# Designing a minibinder for the edge of a β-sheet

A binder that docks against an exposed β-strand has two chemical problems to solve. It must replace the water around the strand's backbone with well-aligned hydrogen bonds, and it must accommodate the polar and nonpolar side chains alongside. Here the strand belongs to a cyanophage baseplate Pam3 plug gp18 domain-containing protein from Enterobacterales. All structures and outcomes below are computed predictions, and no binding has been measured.

Target sequence, possibly one domain of the protein: MQTITLQAIKAQEMTVRLGDQSVTLRIYQRTTGMYIDIGIDDLWIAQGVICLNGNKLVRYSHLGFQGELFFADTKGNDDPTYDGLGDRFLLFYATAEEMSAVA

Starting minibinder of 76 residues: SPPRLKSIKASASQNATIIVDVKVRKDKVEETVTINVDAGATLRVFLDRPVRYLRVRVTNNGSQPLTYRVEFEIEQ

Predicted structure:
Amino acid sequence: MQTITLQAIKAQEMTVRLGDQSVTLRIYQRTTGMYIDIGIDDLWIAQGVICLNGNKLVRYSHLGFQGELFFADTKGNDDPTYDGLGDRFLLFYATAEEMSAVA
Amino acid sequence: SPPRLKSIKASASQNATIIVDVKVRKDKVEETVTINVDAGATLRVFLDRPVRYLRVRVTNNGSQPLTYRVEFEIEQ
């Protein structure tokens, strides 16, 4: 399981290698919540996904994303906000193998 | 009115911390932006701040020599 490094800022964009895939993430704070756009190889597979604590951000396996991407609150059960990114609110990537492993 | 800093784009060959001091007057820092970039990643952070001078400081958090790139988007 891998933590994706985020900046505590209202809007950011990055390209990272997750497993075998080149993944583009756009993460942006709106008044209604924090949202993410997810792309693979220059194609957006999901846009405007609300970031909720513990929820899988890519909900459908047919979109071609390998593994799972989710936020976790390290101090409580709140949904992420920009000012806690990289400290309180962490973005995790787990491979399908890691998600299937027994604790 | 001074130009405006709209974004900072960073990439690095090692995990790195990039600290950007944003100034309008040479002797006063208006804002300090801290950017932690993972080796091999490219990232862009977005902001909107008046700017005339920039100071960049870089820390290599990895075990190998650092090559890095920082680009500023400035709008007149």
């Amino acid at each position: 399981m891998q933590t994706i490094t985020l900046q505590a800022i209202k809007a950011q964009e990055m390209t990272v290698r997750l497993g075998d895939q080149s993944v583009t993430l756009r993460i942006y704070q709106r008044t209604t919540g924090m949202y993410i756009d997810i792309g693979i190889d220059d194609l957006w597979i999901a846009q405007g996904v609300i970031c909720l604590n513990g929820n899988k951000l890519v909900r459908y396996s047919h979109l071609g994303f390998q593994g799972e991407l989710f936020f976790a609150d390290t101090k409580g059960n709140d949904d992420p906000t920009y000012d806690g990114l990289g400290d309180r609110f962490l973005l995790f990537y787990a491979t399908a193998e890691e998600m299937s492993a027994v604790a | 009115s001074p130009p405006r800093l709209k974004s900072i784009k960073a990439s690095a060959s090692q995990n790195a911390t990039i600290i950007v001091d944003v100034k309008v007057r040479k002797d006063k820092v208006e804002e300090t932006v801290t950017i932690n970039v993972d080796a091999g990643a490219t990232l862009r952070v977005f902001l909107d701040r008046p700017v005339r001078y920039l100071r960049v400081r870089v820390t290599n958090n990895g075990s190998q020599p650092l090559t890095y790139r920082v680009e500023f988007e400035i709008e007149q």

In the starting model, the binder's strand 4 pairs with the target: T42, R44 and F46 form backbone hydrogen bonds with target T15, E13 and A11, respectively. The binder's strand 3 and the loop after it reach toward a target loop carrying T5, Q7 and I9. Each variant is made from the template, meaning the best design so far, and is compared with it.

## 1. A41->S/V45->T

Problem: What happens when A41->S, in a binder loop, and V45->T, on strand 4, each introduce a hydroxyl?

Solution: The variant ranks far worse and is dropped. In the template, A41 grazes target T15 and V16, while V45 rests against target Q7 and I9; the variant has no reliable placement. A hydroxyl may be costly beside the nonpolar target I9, but either mutation could be responsible.

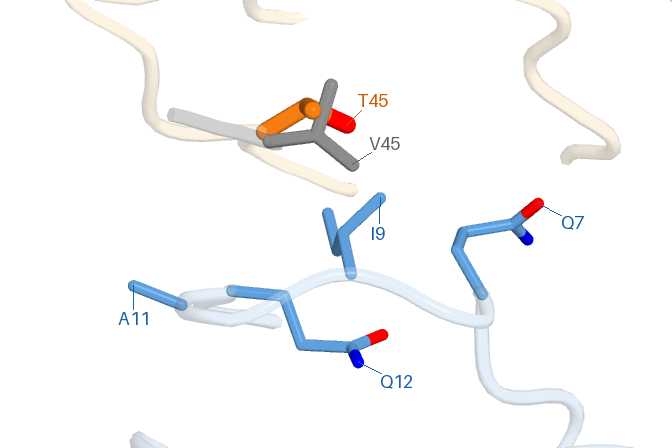
V45->T near target Q7, I9, A11 and Q12, with the old side chain gray, the new one orange and target residues blue. Throughout, dashed lines are the polar contacts of just the one model drawn; a bond that most other predictions lack is treated as absent in the text.

## 2. R44->Y

Problem: How does the binder respond to R44->Y, which trades a positive charge on strand 4 for an aromatic ring?

Solution: This is predicted to diminish binding sharply, so R44 stays. Its backbone pairs with target E13, whereas the tyrosine variant cannot be docked with confidence. Tyrosine offers the same backbone groups, so that contact does not explain the loss.

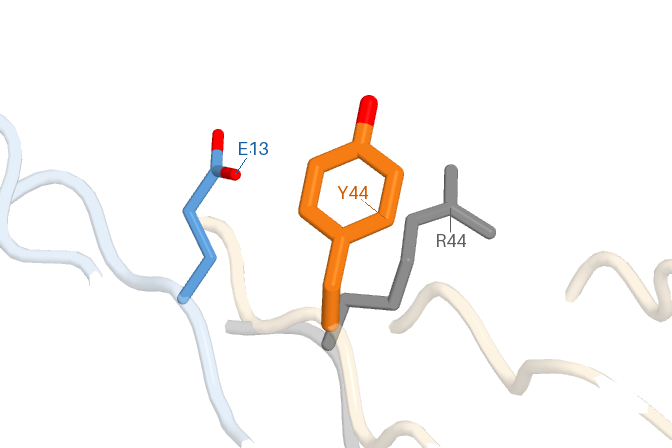
R44->Y beside target E13.

## 3. N36->P

Problem: What does N36->P do on strand 3?

Solution: It ranks far worse and is discarded. N36 makes a backbone hydrogen bond to target Q7, and with proline the binding geometry becomes uncertain. Proline lacks an amide hydrogen and restricts the backbone, so it probably distorts this strand.

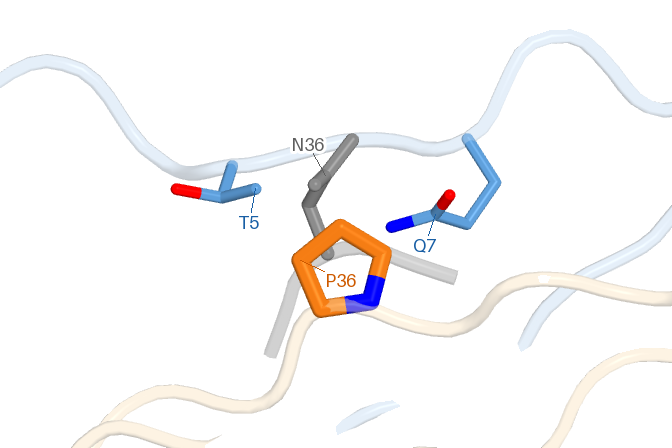
N36->P with target T5 and Q7.

## 4. D38->N/V45->E

Problem: What if D38->N/V45->E moves a negative charge from the binder's loop onto strand 4?

Solution: Predicted binding diminishes greatly, and the template stands. D38 hydrogen-bonds to target T5 and V45 meets target Q7 and I9, but the variant finds no convincing fit. Burying a carboxylate near target I9 is a plausible penalty, although the loop mutation may contribute.

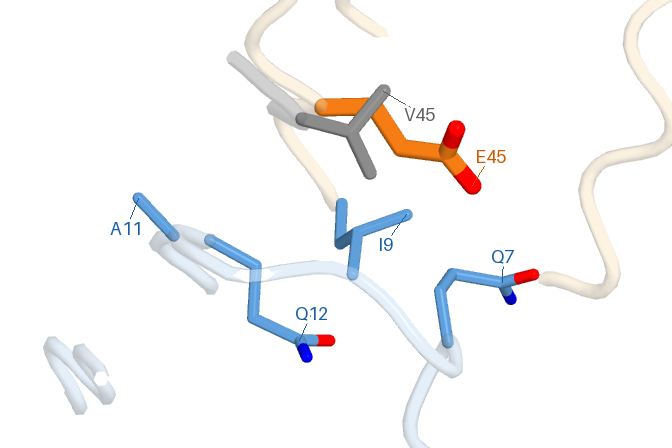
V45->E among target Q7, I9, A11 and Q12.

## 5. D38->P/F46->H

Problem: How does D38->P in the loop combine with F46->H on strand 4?

Solution: The pair ranks far worse, and neither mutation is kept. The template's D38 bonds to target T5, while F46 pairs with the backbone of target A11 and lies against A11 and Q12. The variant's position is unresolved. Proline removes a hydrogen-bonding side chain and histidine makes the ring smaller and more polar; either could matter.

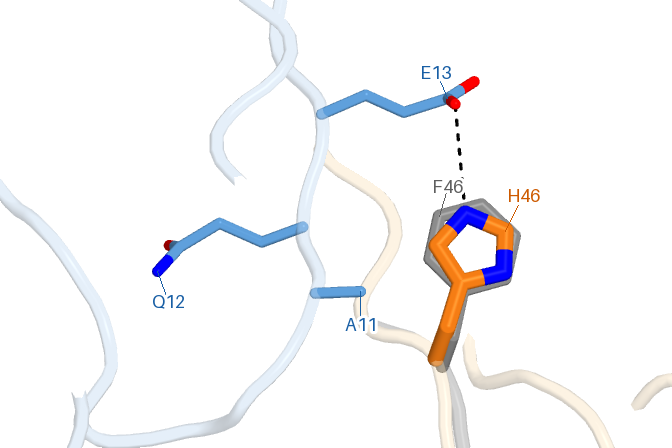
F46->H next to target A11, Q12 and E13.

## 6. D38->T/V45->H

Problem: What follows from D38->T/V45->H, a neutral loop residue together with an imidazole on strand 4?

Solution: This variant is predicted to diminish binding substantially and is set aside. No dependable complex shows what becomes of D38's bond to target T5 or V45's contact with target Q7 and I9. Histidine may be too polar for position 45, but its effect is not isolated.

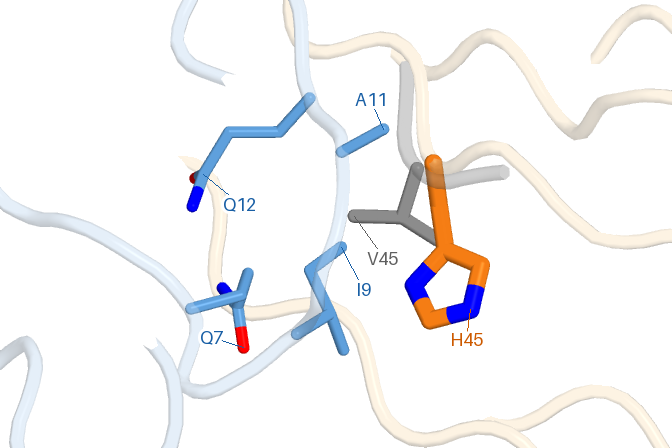
V45->H facing target Q7, I9, A11 and Q12.

## 7. V45->Y

Problem: How does a much larger side chain, V45->Y, fare on strand 4?

Solution: It ranks about the same, and the template keeps valine. Y45 contacts target Q7 and I9 as V45 does. Elsewhere, binder A41 settles against target V16 and binder L43 gains contact with target Q7, without net benefit. Position 45 apparently has room, so bulk alone is unlikely to explain the earlier losses.

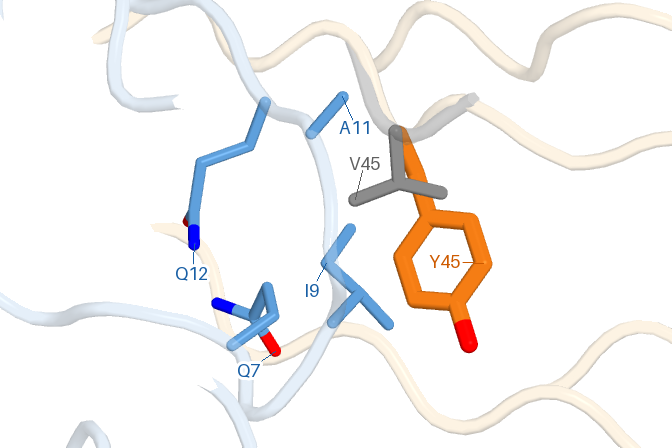
V45->Y alongside target Q7, I9, A11 and Q12.

## 8. R44->D/F46->E

Problem: What is the effect of making strand 4 acidic with R44->D/F46->E?

Solution: The variant ranks far worse and is rejected. R44 and F46 pair with the backbone of target E13 and A11, but their replacements yield no trustworthy arrangement. Repulsion from target E13 is one possible cause, and losing the ring that covers target A11 and Q12 is another.

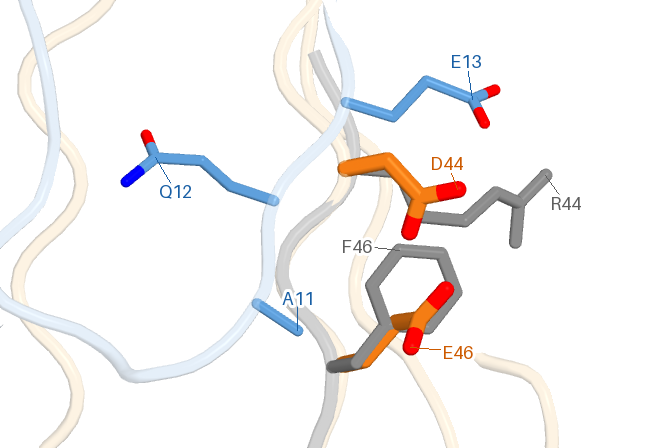
R44->D/F46->E laid onto the earlier design's pose, with target A11, Q12 and E13.

## 9. N36->H/T42->R

Problem: What comes of N36->H on strand 3 together with T42->R on strand 4?

Solution: The pair is predicted to boost binding and becomes the template. H36 keeps the backbone hydrogen bond to target Q7. R42 preserves the pairing with target T15 and now also leans against that residue. Arginine's long aliphatic stem may supply useful contact, though neither mutation can be credited alone.

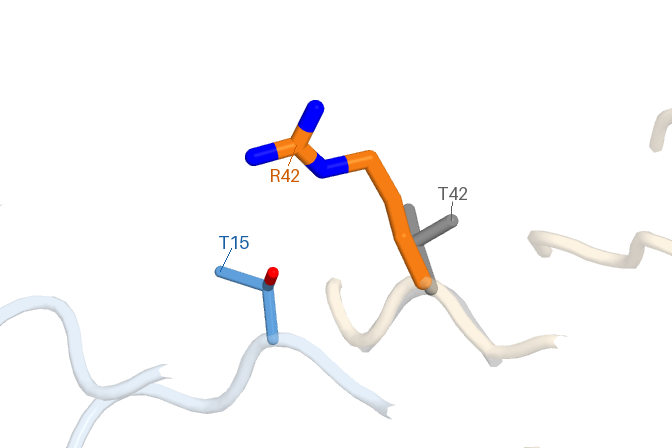
T42->R beside target T15.

## 10. I35->R

Problem: How does I35->R, a long charged side chain on strand 3, affect the design?

Solution: It ranks far worse, leaving the template unchanged. I35 only brushes target Q7, yet with arginine the binder cannot be placed reliably. So slight a contact hardly explains the result; the binder's own fold may need a nonpolar residue here.

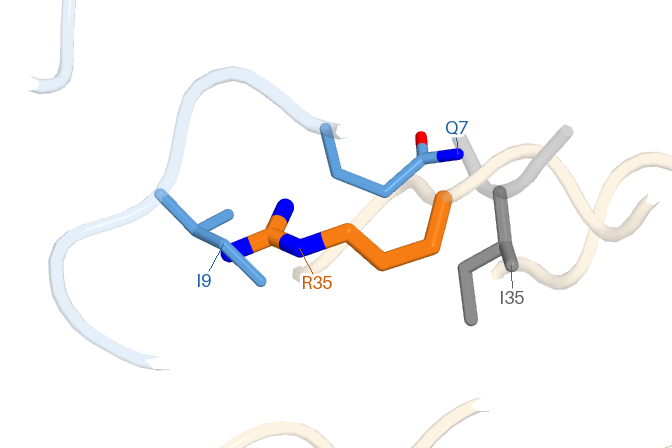
I35->R near target Q7 and I9.

## 11. D38->Y/F46->Y

Problem: What happens when D38->Y/F46->Y puts tyrosine in both the loop and strand 4?

Solution: Predicted binding diminishes steeply, and both mutations are dropped. In the template, D38 bonds to target T5, and F46 pairs with target A11 while covering A11, Q12 and E13. No clear docking emerges for the variant. The added hydroxyl at 46 cannot be judged separately from the larger change at 38.

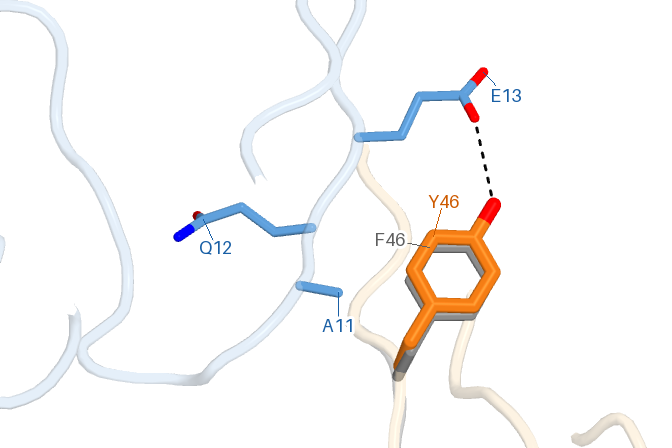
F46->Y with target A11, Q12 and E13.

## 12. I35->L

Problem: What does shifting a methyl branch with I35->L do on strand 3?

Solution: The variant ranks better and is the new template. L35 sits against target Q7, which isoleucine scarcely reaches. Binder L43 also gains contact with target Q7 while losing it with target M14. Leucine seems to fit better while retaining the nonpolar character that arginine lacks.

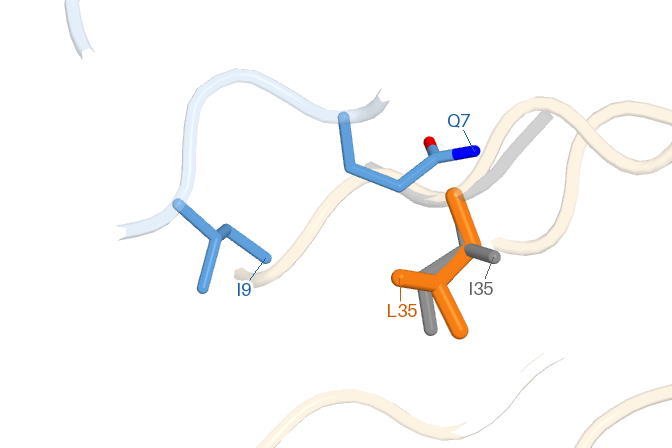
I35->L next to target Q7 and I9.

## 13. F46->L

Problem: How does strand 4 respond when F46->L exchanges an aromatic side chain for an aliphatic one?

Solution: The mutation is predicted to diminish binding, so F46 remains. L46 keeps both the backbone bond and the packing with target A11, but no longer reaches target Q12. This suggests that the ring's breadth matters beyond its hydrophobicity.

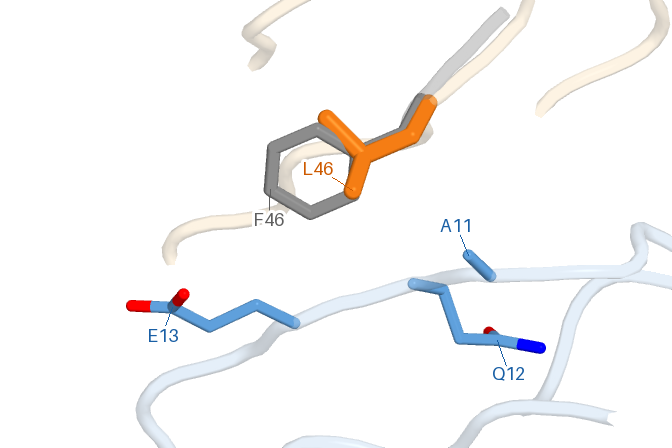
F46->L facing target A11, Q12 and E13.

## 14. V45->I

Problem: What does the extra carbon of V45->I change on strand 4?

Solution: The ranking is essentially unchanged, and V45 stays. I45 retains contact with target I9 but loses valine's contact with target Q7. Valine, isoleucine and tyrosine all present nonpolar surface to I9, which may be the main requirement here.

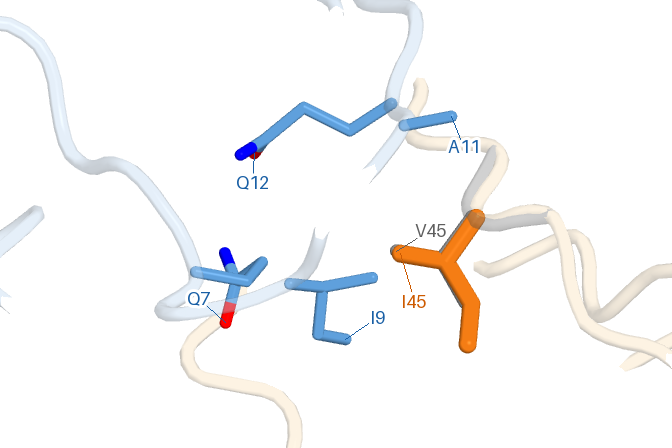
V45->I among target Q7, I9, A11 and Q12.

## 15. L43->Y

Problem: What results from placing a ring on strand 4 with L43->Y?

Solution: This is predicted to boost binding and is carried into the template. L43 lies against target Q7, whereas Y43 meets target M14. Aromatic rings often associate favorably with methionine's sulfur and flexible carbon chain, which may account for the gain.

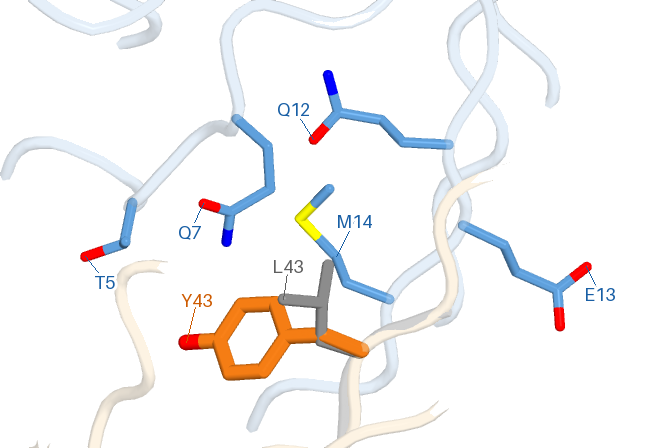
L43->Y with target T5, Q7, Q12, E13 and M14.

## 16. L35->R

Problem: With Y43 in place, how does L35->R fare on strand 3?

Solution: It ranks far worse, and leucine is retained. L35 nestles against target Q7, while the arginine variant has no well-defined position on the target. Arginine fares poorly in place of either isoleucine or leucine, suggesting that its charge or length is unsuitable here.

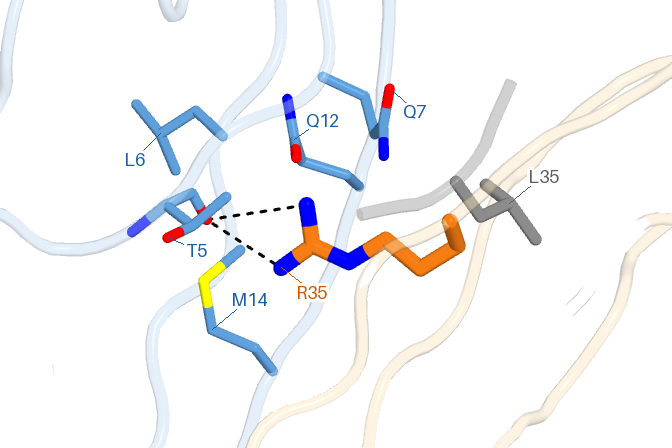
L35->R near target T5, L6, Q7, Q12 and M14.

## 17. R44->Y

Problem: What does R44->Y do now that its strand 4 neighbors are R42 and Y43?

Solution: It is predicted to diminish binding greatly, so R44 is kept. This time Y44 preserves the backbone pairing with target E13 and even adds packing against it, so the contacts do not explain the drop. Arginine may provide longer-range attraction to that glutamate, an inference also consistent with the aspartate variant.

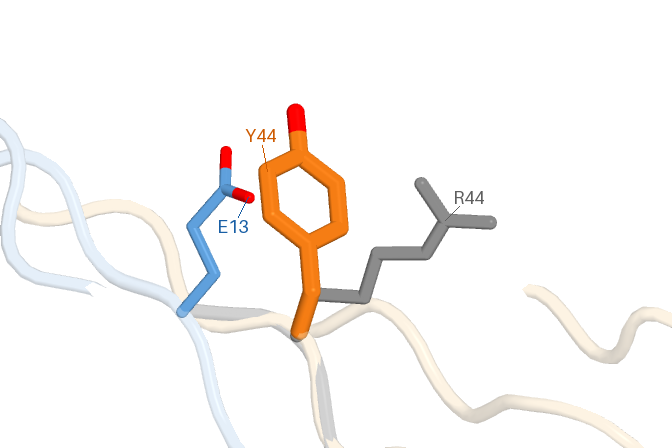
R44->Y alongside target E13.

## The resulting design

The best design carries I35->L/N36->H/T42->R/L43->Y. It ranks far better than the start, and its interface is predicted with confidence.

Final sequence: SPPRLKSIKASASQNATIIVDVKVRKDKVEETVTLHVDAGARYRVFLDRPVRYLRVRVTNNGSQPLTYRVEFEIEQ

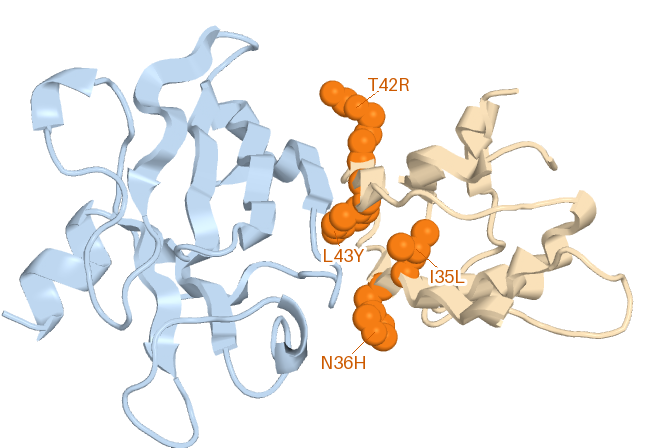
The final complex, with the target pale blue, the binder pale orange and side chains that differ from the start as orange spheres.

## What this target wants from a binder

The predictions favor a strand whose positions 42, 44 and 46 pair with the backbone of target T15, E13 and A11. Side chains matter there too: arginine is preferred over tyrosine at 44, and phenylalanine at 46 spans target A11, Q12 and E13. Arginine at 42 lies along target T15, though its benefit is seen only together with H36, which keeps a backbone bond to target Q7.

Around that pairing, the models favor tyrosine at 43 against target M14, leucine at 35 against target Q7, and a largely nonpolar residue at 45 against target I9. Aspartate at 38, which bonds to target T5, is a prudent choice, although it is never changed alone.

The predictions argue most clearly against arginine at 35, proline at 36 and tyrosine at 44, and less strongly against leucine at 46. Threonine, glutamate or histidine at 45, aspartate at 44, and more polar residues at 46 also look risky, but that evidence comes only from paired mutations.